# Binder substitutions against a FeoA-like domain

The target is the ferrous iron transporter FeoA-like domain-containing protein from the PVC group.

Target sequence: MGKIRQTNSAAARTATAAPQSKNEMTLAQLPVGSTATIVKILPNTRGRKRLSDVGIVVGSEILMQAHAPFGGLLRVKVLETSMAIHSDSARNILLKRGKVS

Starting minibinder: EKEKEKEKAFIVMLLDDFLDKLSPEEIEKFFRNTLRWILEDDGGEDIKELVVLIPKQANPSVVRLLERVLKEFAKEHGVKVKIFYFE

The predicted pose of the binder on its target:
């Protein structure tokens, strides 16, 4: 007599209100090593004024340098400044897709 | 006059939503691990200053713990720490 196995899809998906658009993506989606231009920062972005102070504003070019092995942090570079920001914040920063280099 | 600060500083921006999810024990572990990762990753040897942006809405006891962790880390690794608060 065989035992009945129930399989369940392991993909617990997070409903992220990612903007649509074939030409836009969030900073959280930017591949390591890629650069893109910021086209919008959502109005509910926490710390938006401080992001502006460090160069994260519409029109800035931003490089994805690394994903931290923990904590959902993303290491990014704007101009000559590297910084760590949370992926939650990065989901509020919209980019225009650039060329992959 | 050179922009040495820009070449040798690393910025960490924290959110109160993130901090609210962590126990004090997790905050200490997370920041020690994150700061070590920042300095040990490629290019980290050039970092002489850590600029940490802390939301004013964070719990005061969490902020005190974080400040202690940052001060200890800075001493251990020979880097400067500068802390700013934001709304």
């Amino acid at each position: 007599m065989g035992k009945i196995r129930q399989t369940n899809s392991a993909a617990a998906r997070t409903a992220t209100a990612a903007p649509q658009s074939k030409n836009e993506m969030t900073l959280a989606q930017l591949p390591v090593g890629s650069t893109a231009t910021i086209v919008k920062i959502l109005p509910n972005t926490r710390g938006r004024k401080r992001l502006s102070d460090v160069g994260i504003v519409v029109g800035s070019e931003i490089l994805m340098q690394a994903h931290a092995p923990f904590g959902g942090l993303l290491r990014v570079k704007v101009l000559e400044t590297s910084m760590a920001i949370h992926s939650d914040s990065a989901r509020n920063i919209l980019l225009k897709r650039g060329k992959v280099s | 006059e050179k922009e040495k600060e820009k070449e040798k500083a690393f910025i960490v921006m924290l959110l109160d939503d993130f901090l609210d999810k962590l126990s004090p024990e997790e905050i200490e572990k997370f920041f020690r691990n994150t700061l070590r990762w920042i300095l040990e990753d490629d290019g980290g040897e050039d970092i002489k200053e850590l600029v940490v942006l802390i939301p004013k809405q964070a719990n005061p006891s969490v902020v005190r713990l974080l400040e202690r962790v940052l001060k200890e880390f800075a001493k251990e690794h020979g880097v400067k720490v500068k802390i700013f608060y934001f709304e």

All structures and binding changes here come from computation, not from experiment.

## The binder's second helix and first strand

Q: What does Trp37Phe do to the starting design?

A: Predicted affinity falls sharply. In the binder's second helix, Trp37 lies against target residues Ala66 through Pro69 and Arg75. With phenylalanine, no reliable complex emerges, suggesting that the smaller ring cannot replace the broad indole.

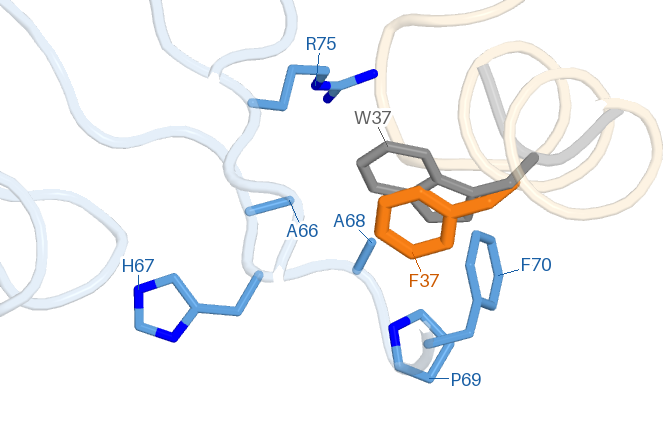
Trp37Phe beside target Ala66 through Phe70 and Arg75, with the old side chain gray, the new one orange and target residues blue. In every panel, a dashed line is a polar contact in that particular model; only those that persist from model to model count as bonds in the text.

Q: How does Ile11Met+Met13Ala fare?

A: It is a much poorer predicted binder. Both positions lie in the binder's first strand, whose backbone hydrogen-bonds to target Ser82 and Ala84. Ile11 meets target Val54, Thr81 and Met83, while Met13 reaches Gly47 and Leu51. The variant's placement is uncertain, and losing either isoleucine's strand-friendly branching or methionine's reach could be responsible.

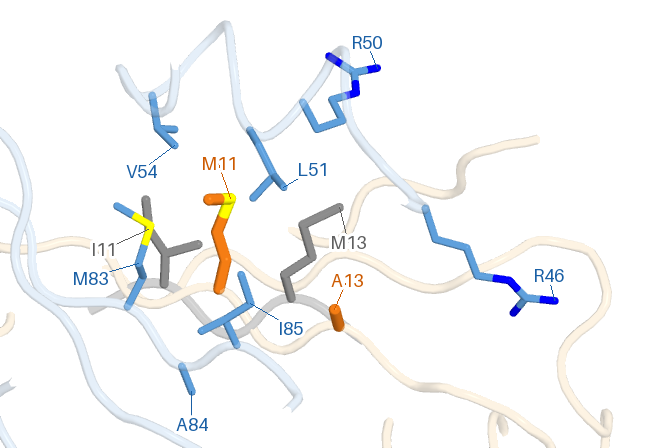
Ile11Met+Met13Ala near target Arg50, Leu51, Val54, Met83 and Ala84.

Q: What follows from Phe30Ser+Asp42Glu?

A: The predicted effect is negative. The binder's Phe30 covers target Phe70, Gly71 and Leu73, whereas its loop residue Asp42 only grazes Arg75. Removing the hydrophobic ring seems the likelier cause, but the substitutions come together and yield no dependable structure.

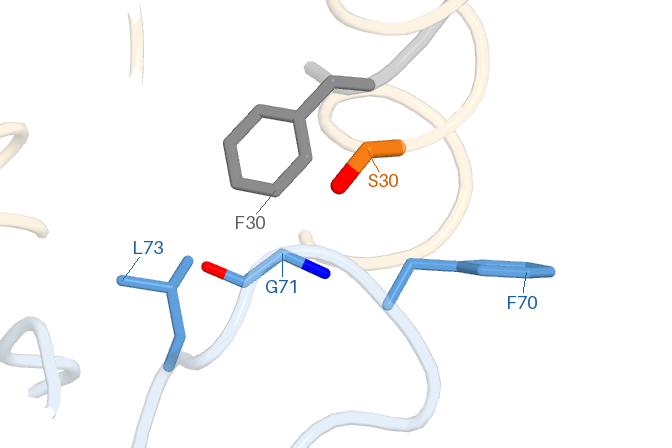
Phe30Ser with target Phe70, Gly71 and Leu73.

Q: What about Lys6Asn+Phe10His+Phe18Tyr?

A: Predicted affinity falls steeply. The binder's Phe10 rests on target Arg75 and Ser82 through Ala84, Phe18 in its first helix meets target His86, and Lys6 brushes target Glu80. Making the rings more polar may be costly, though no trustworthy complex is available to show it. The starting design remains the best design so far.

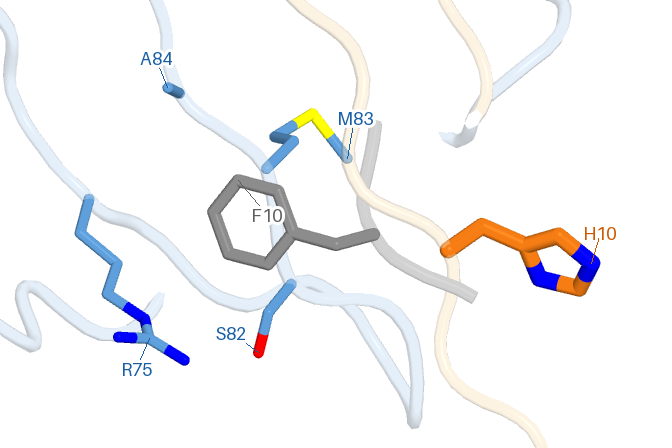
Phe10His near target Arg75 and Ser82 through Ala84, with the variant overlaid on the earlier design's pose.

## The binder's loops and third strand

Q: What happens with Glu3Leu+Asp41Thr?

A: This variant is a better predicted binder and becomes the best design so far. Binder position 3 has no lasting target contact either way. In the loop after the second helix, Asp41 forms a salt bridge with target Arg75, whereas Thr41 both hydrogen-bonds to that arginine and nestles against it. Threonine's hydroxyl and methyl may suit this partly polar, partly greasy side chain, though neither substitution is tested alone.

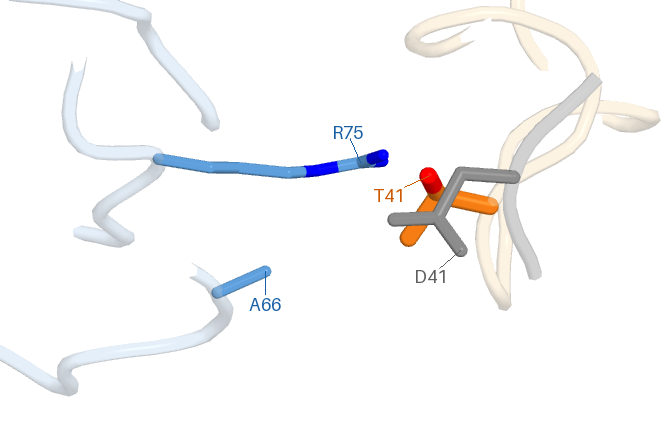
Asp41Thr with target Ala66 and Arg75.

Q: How does Lys2His+Asn33Glu+Phe86Tyr compare?

A: Predicted affinity rises, and these substitutions are carried forward as well. Binder position 2 has no stable target contact, position 33 still meets target Phe70, and the ring at 86, in the third strand, still meets Gly47 and Arg50. A backbone hydrogen bond from binder Ile38 to target Arg75 disappears. The contacts do not explain the gain, although the added negative charge might complement the target's arginines.

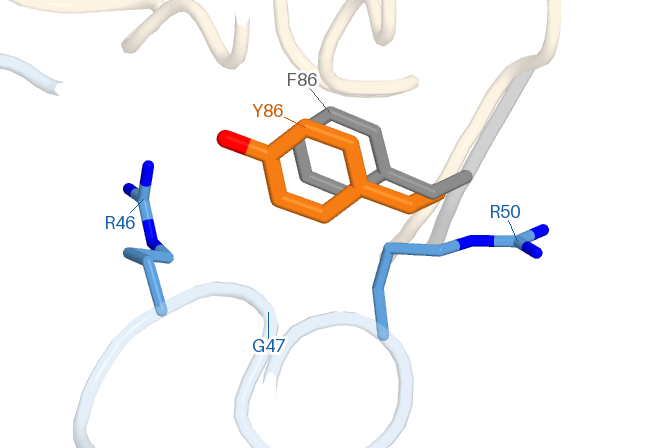
Phe86Tyr beside target Arg46, Gly47 and Arg50.

## The paired strands and their surroundings

Q: What does Ile11Pro+Trp37Phe do?

A: The predicted effect is strongly negative, and the binder's position is unresolved. Proline lacks the backbone NH used in strand pairing, so it probably disturbs the bonds between binder Ile11 and target Ser82 and Ala84. However, Trp37Phe alone already causes a large predicted loss, leaving proline's share unknown.

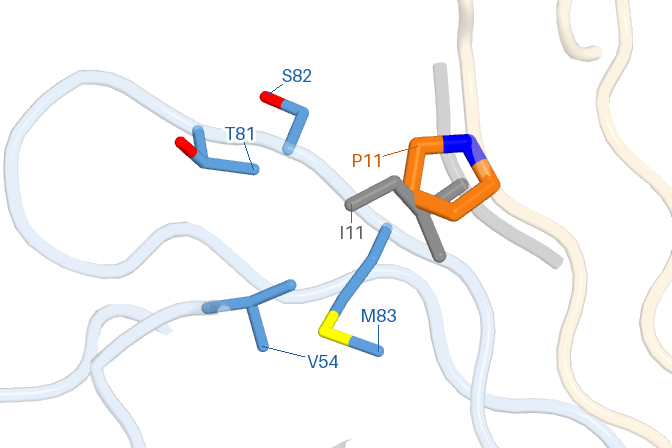
Ile11Pro near target Val54 and Thr81 through Met83.

Q: How does Met13Phe fare?

A: It is a far poorer predicted binder, with no convincing bound arrangement. The binder's flexible Met13 fits against target Gly47 and Leu51, where a rigid ring may not settle. Alongside the earlier alanine variant, this suggests a need for a long, adaptable hydrophobic chain.

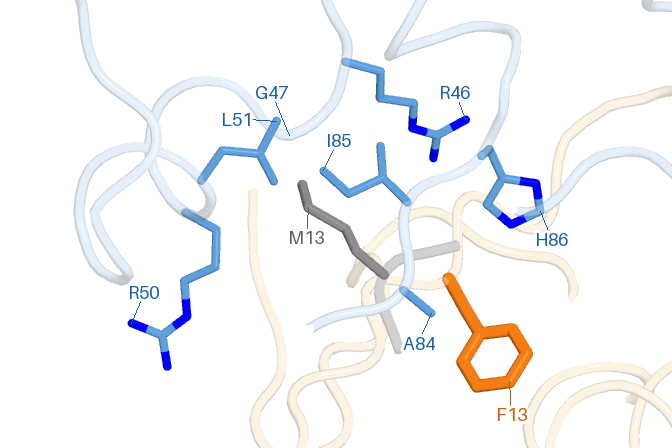
Met13Phe among target Arg46, Gly47, Arg50, Leu51 and Ala84 through His86.

Q: What is the effect of Phe10Trp?

A: Predicted affinity falls a long way. The new ring keeps phenylalanine's target partners, Arg75 and Ser82 through Ala84. Elsewhere, binder Phe18 leaves target Gly71 and His86, and Trp37 leaves Ala66, while binder Lys6, Phe84 and Tyr86 gain contact with target Glu80, Arg50 and Arg46, respectively. The bulkier ring may shift how the binder sits.

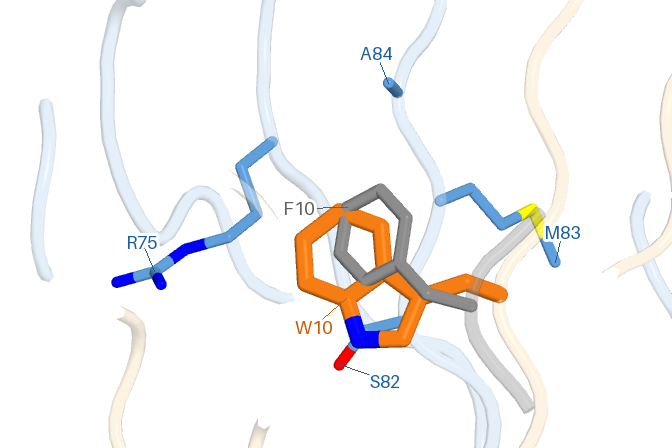
Phe10Trp against target Arg75 and Ser82 through Ala84.

Q: And Leu15Ile+Ile38Met+Leu53Met?

A: The result is a poorer predicted binder. In the loop after the first strand, Ile15 keeps leucine's contact with target His86 and adds a backbone hydrogen bond to it. Binder position 38 still skims target Arg75. In the second strand, Met53 gives up leucine's contact with target Arg50 and only brushes Val54, though binder Met13 now reaches Arg50. These mixed changes identify no clear cause.

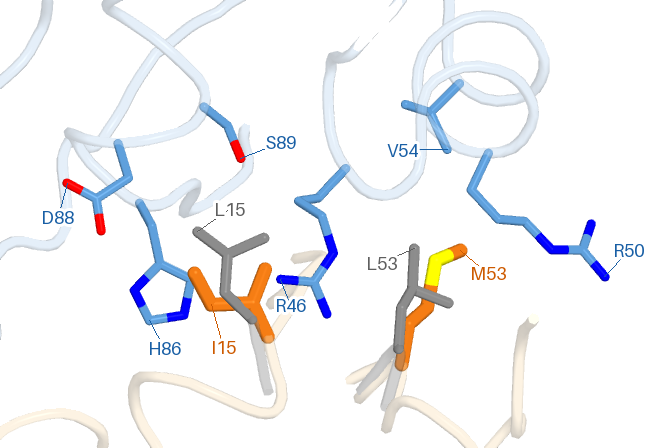
Leu15Ile+Leu53Met near target Arg46, Arg50, Val54 and His86.

## The binder's helices and neighboring strands

Q: What comes of Ala9Gln+Trp37Leu?

A: Predicted affinity falls. The binder's Gln9, like alanine, makes only glancing contact with the target strand around Ser82. Leu37 meets target Phe70 but abandons tryptophan's partners, Ala66 through Pro69 and Arg75, and binder Glu33 loses Phe70. Reduced coverage is a plausible cause, but the fall is milder than with Trp37Phe, so size is probably not the whole explanation.

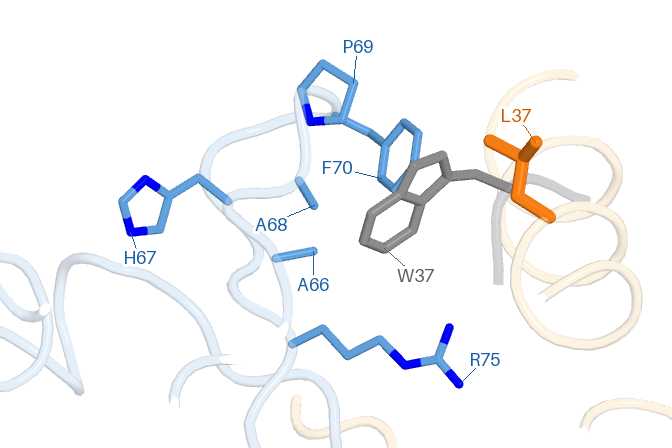
Trp37Leu beside target Ala66 through Phe70 and Arg75.

Q: How does Phe18Ile+Phe30Lys+Glu87Thr turn out?

A: Its predicted effect is heavily negative. The binder's Ile18 retains target His86 but loses Gly71. Lys30 merely grazes target Phe70, where phenylalanine covered Phe70, Gly71 and Leu73. Binder position 87 stays peripheral, and Thr41 gains a hydrogen bond to target Arg75. As with the serine variant, a polar residue at 30 seems ill suited to this hydrophobic patch, though its effect is not isolated.

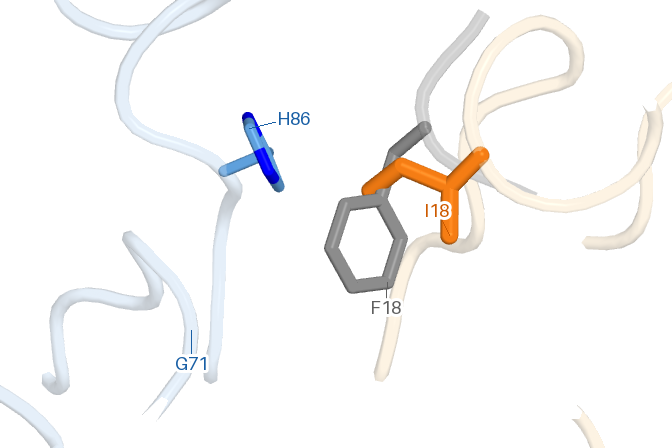
Phe18Ile with target Gly71 and His86.

Q: What does Ala9Ser+Phe18Leu+Phe84Gln do?

A: Predicted affinity is about unchanged, and the variant is not carried forward. The binder's Ser9 still brushes target Ser82, and Leu18 loses the ring's hold on Gly71 and His86. Binder Gln84 hydrogen-bonds to target Arg50, which phenylalanine hardly reached. The second helix gains target Phe70 and Leu73 contacts through Trp37 and Thr34, while Trp37 leaves His67 and Pro69. Either gains offset losses, or Phe18 matters little.

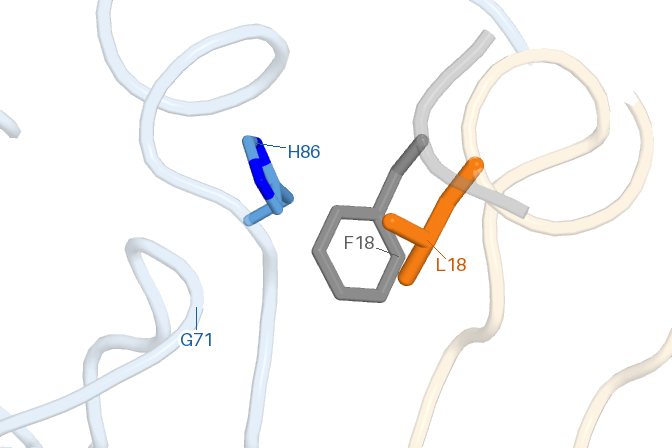
Phe18Leu near target Gly71 and His86.

Q: What happens with Ala9Trp+Phe10Tyr+Phe18Leu?

A: Predicted affinity falls markedly. The binder's Trp9 only skims target Ser82 and Met83, Tyr10 keeps just Met83 of phenylalanine's partners, and Leu18 again lacks lasting contact. Binder Thr34 gains target Leu73, but Ile11 loses Thr81, Met83 and its backbone bond to Ser82. Since Phe18Leu is tolerated in the previous combination, the added bulk at 9 or 10 may be loosening the paired strands.

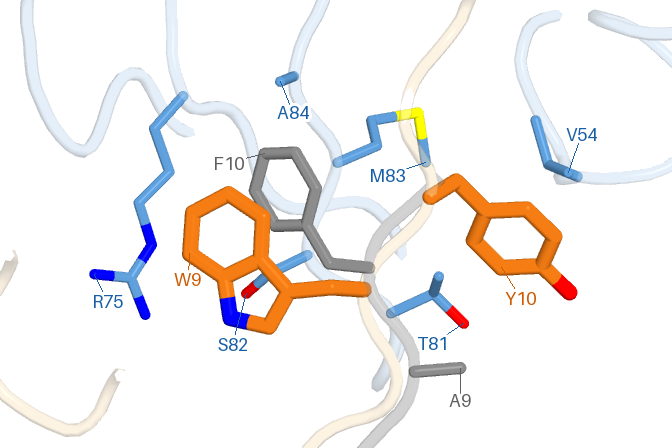
Ala9Trp+Phe10Tyr near target Val54, Arg75 and Thr81 through Ala84, with the old binder overlaid on the new pose.

Q: What does Thr34Ala change?

A: It gives a much poorer predicted binder. Alanine still touches target Phe70 from the second helix, binder Trp37 gains Phe70 and Leu73, and binder Phe18 loses Gly71. Threonine may fill space that alanine cannot, but the contacts hardly account for so large a loss.

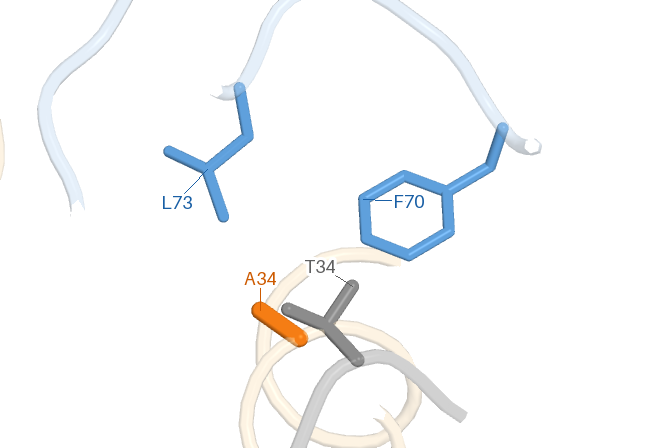
Thr34Ala with target Phe70 and Leu73.

Q: How does Phe10Trp+Phe18Glu fare?

A: The predicted effect is strongly negative, with no well-defined complex. The binder's Phe10, against target Arg75 and Ser82 through Ala84, grows larger, while its Phe18, against Gly71 and His86, gives way to a charge. Phe10Trp alone causes a large predicted loss, so little can be concluded about the glutamate.

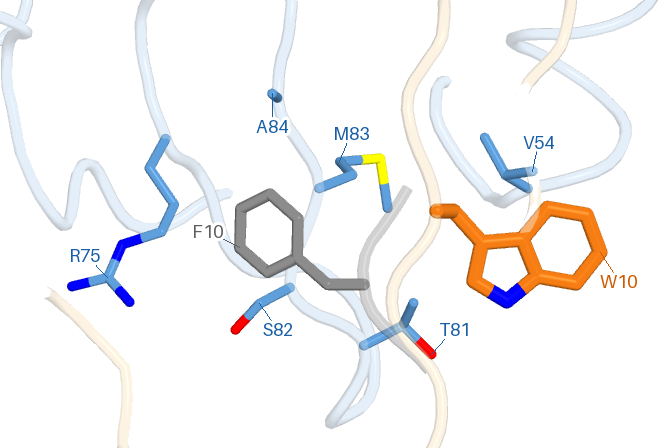
Phe10Trp near target Val54, Arg75 and Thr81 through Ala84.

## Around the target's His86 and Arg50

Q: What is the effect of Leu15Gly?

A: Predicted affinity falls sharply. The binder's Leu15 leans on target His86, which glycine scarcely reaches, and binder Phe18 loses Gly71 and His86. Binder Tyr85 gains a backbone bond to target Arg50, and Tyr86 gains Arg46. Removing the side chain probably leaves His86 less covered and the binder's loop more flexible.

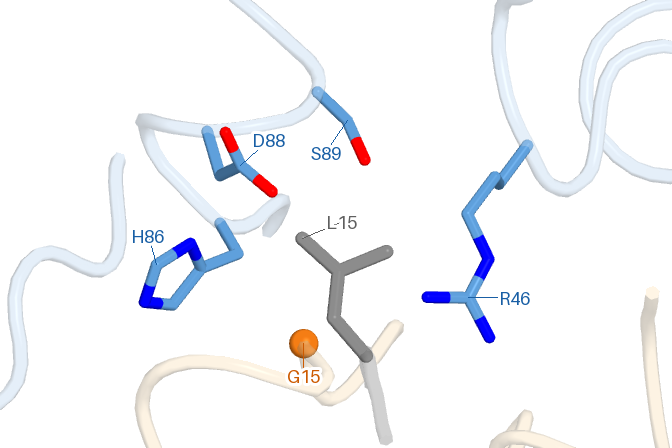
Leu15Gly near target Arg46, His86, Asp88 and Ser89.

Q: What does Phe84Glu do?

A: The predicted effect is positive, and this becomes the best design so far. In the binder's third strand, Phe84 only grazes target Arg50, whereas Glu84 forms a salt bridge with it. Binder Met13, Thr34 and Trp37 gain target Arg50, Leu73 and Phe70, respectively, while Phe18 and Phe30 lose Gly71 and Trp37 loses Ala66. Charge pairing is the likely benefit, consistent with glutamine's earlier hydrogen bond to the same arginine.

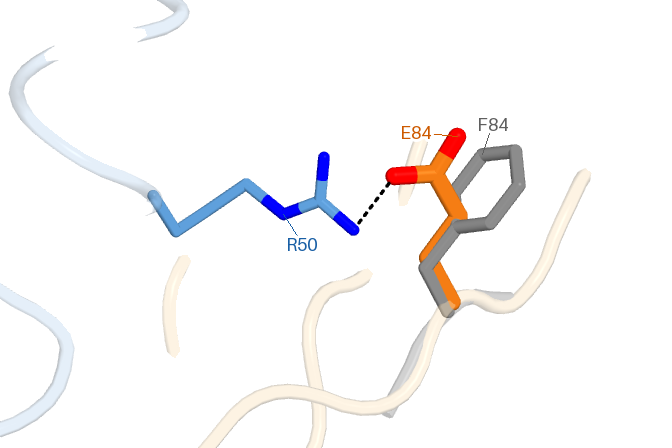
Phe84Glu with target Arg50.

## What the target wants from a binder

The best design overall carries Lys2His+Glu3Leu+Asn33Glu+Asp41Thr+Phe84Glu+Phe86Tyr. It is a far better predicted binder than the starting design, and its interface is modelled with confidence.

Final sequence: EHLKEKEKAFIVMLLDDFLDKLSPEEIEKFFRETLRWILETDGGEDIKELVVLIPKQANPSVVRLLERVLKEFAKEHGVKVKIEYYE

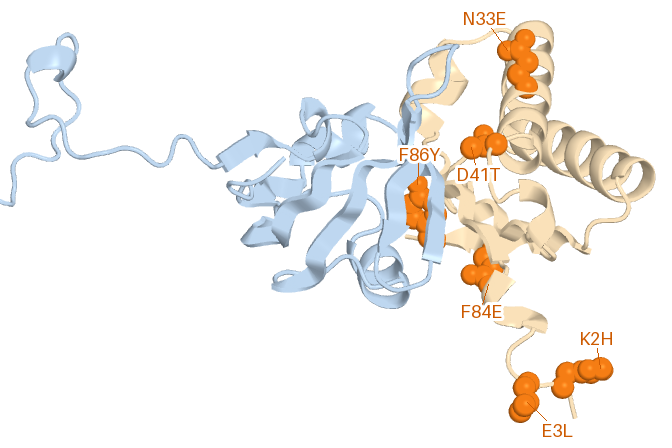
The whole final complex, with the target pale blue, the binder pale orange and side chains that differ from the start as orange spheres.

The predictions favor a binder strand paired with target Ser82 and Ala84, carrying phenylalanine at 10, branched hydrophobic isoleucine at 11 and flexible methionine at 13, followed by leucine at 15 against target His86. Over the target's Ala68 to Arg75 region, they favor a helix presenting phenylalanine at 30, threonine at 34 and tryptophan at 37. The evidence for binder positions 11 and 30 comes only from combined substitutions, and position 18 appears more forgiving.

The target's arginines suit polar or acidic binder residues: glutamate at 84 for Arg50, the unvaried aspartate at 16 for Arg46, and, less certainly, threonine at 41 for Arg75. The predictions argue against enlarging the ring at binder position 10, placing a rigid ring at 13, trimming the side chains at 15, 34 or 37, and probably against making position 30 polar.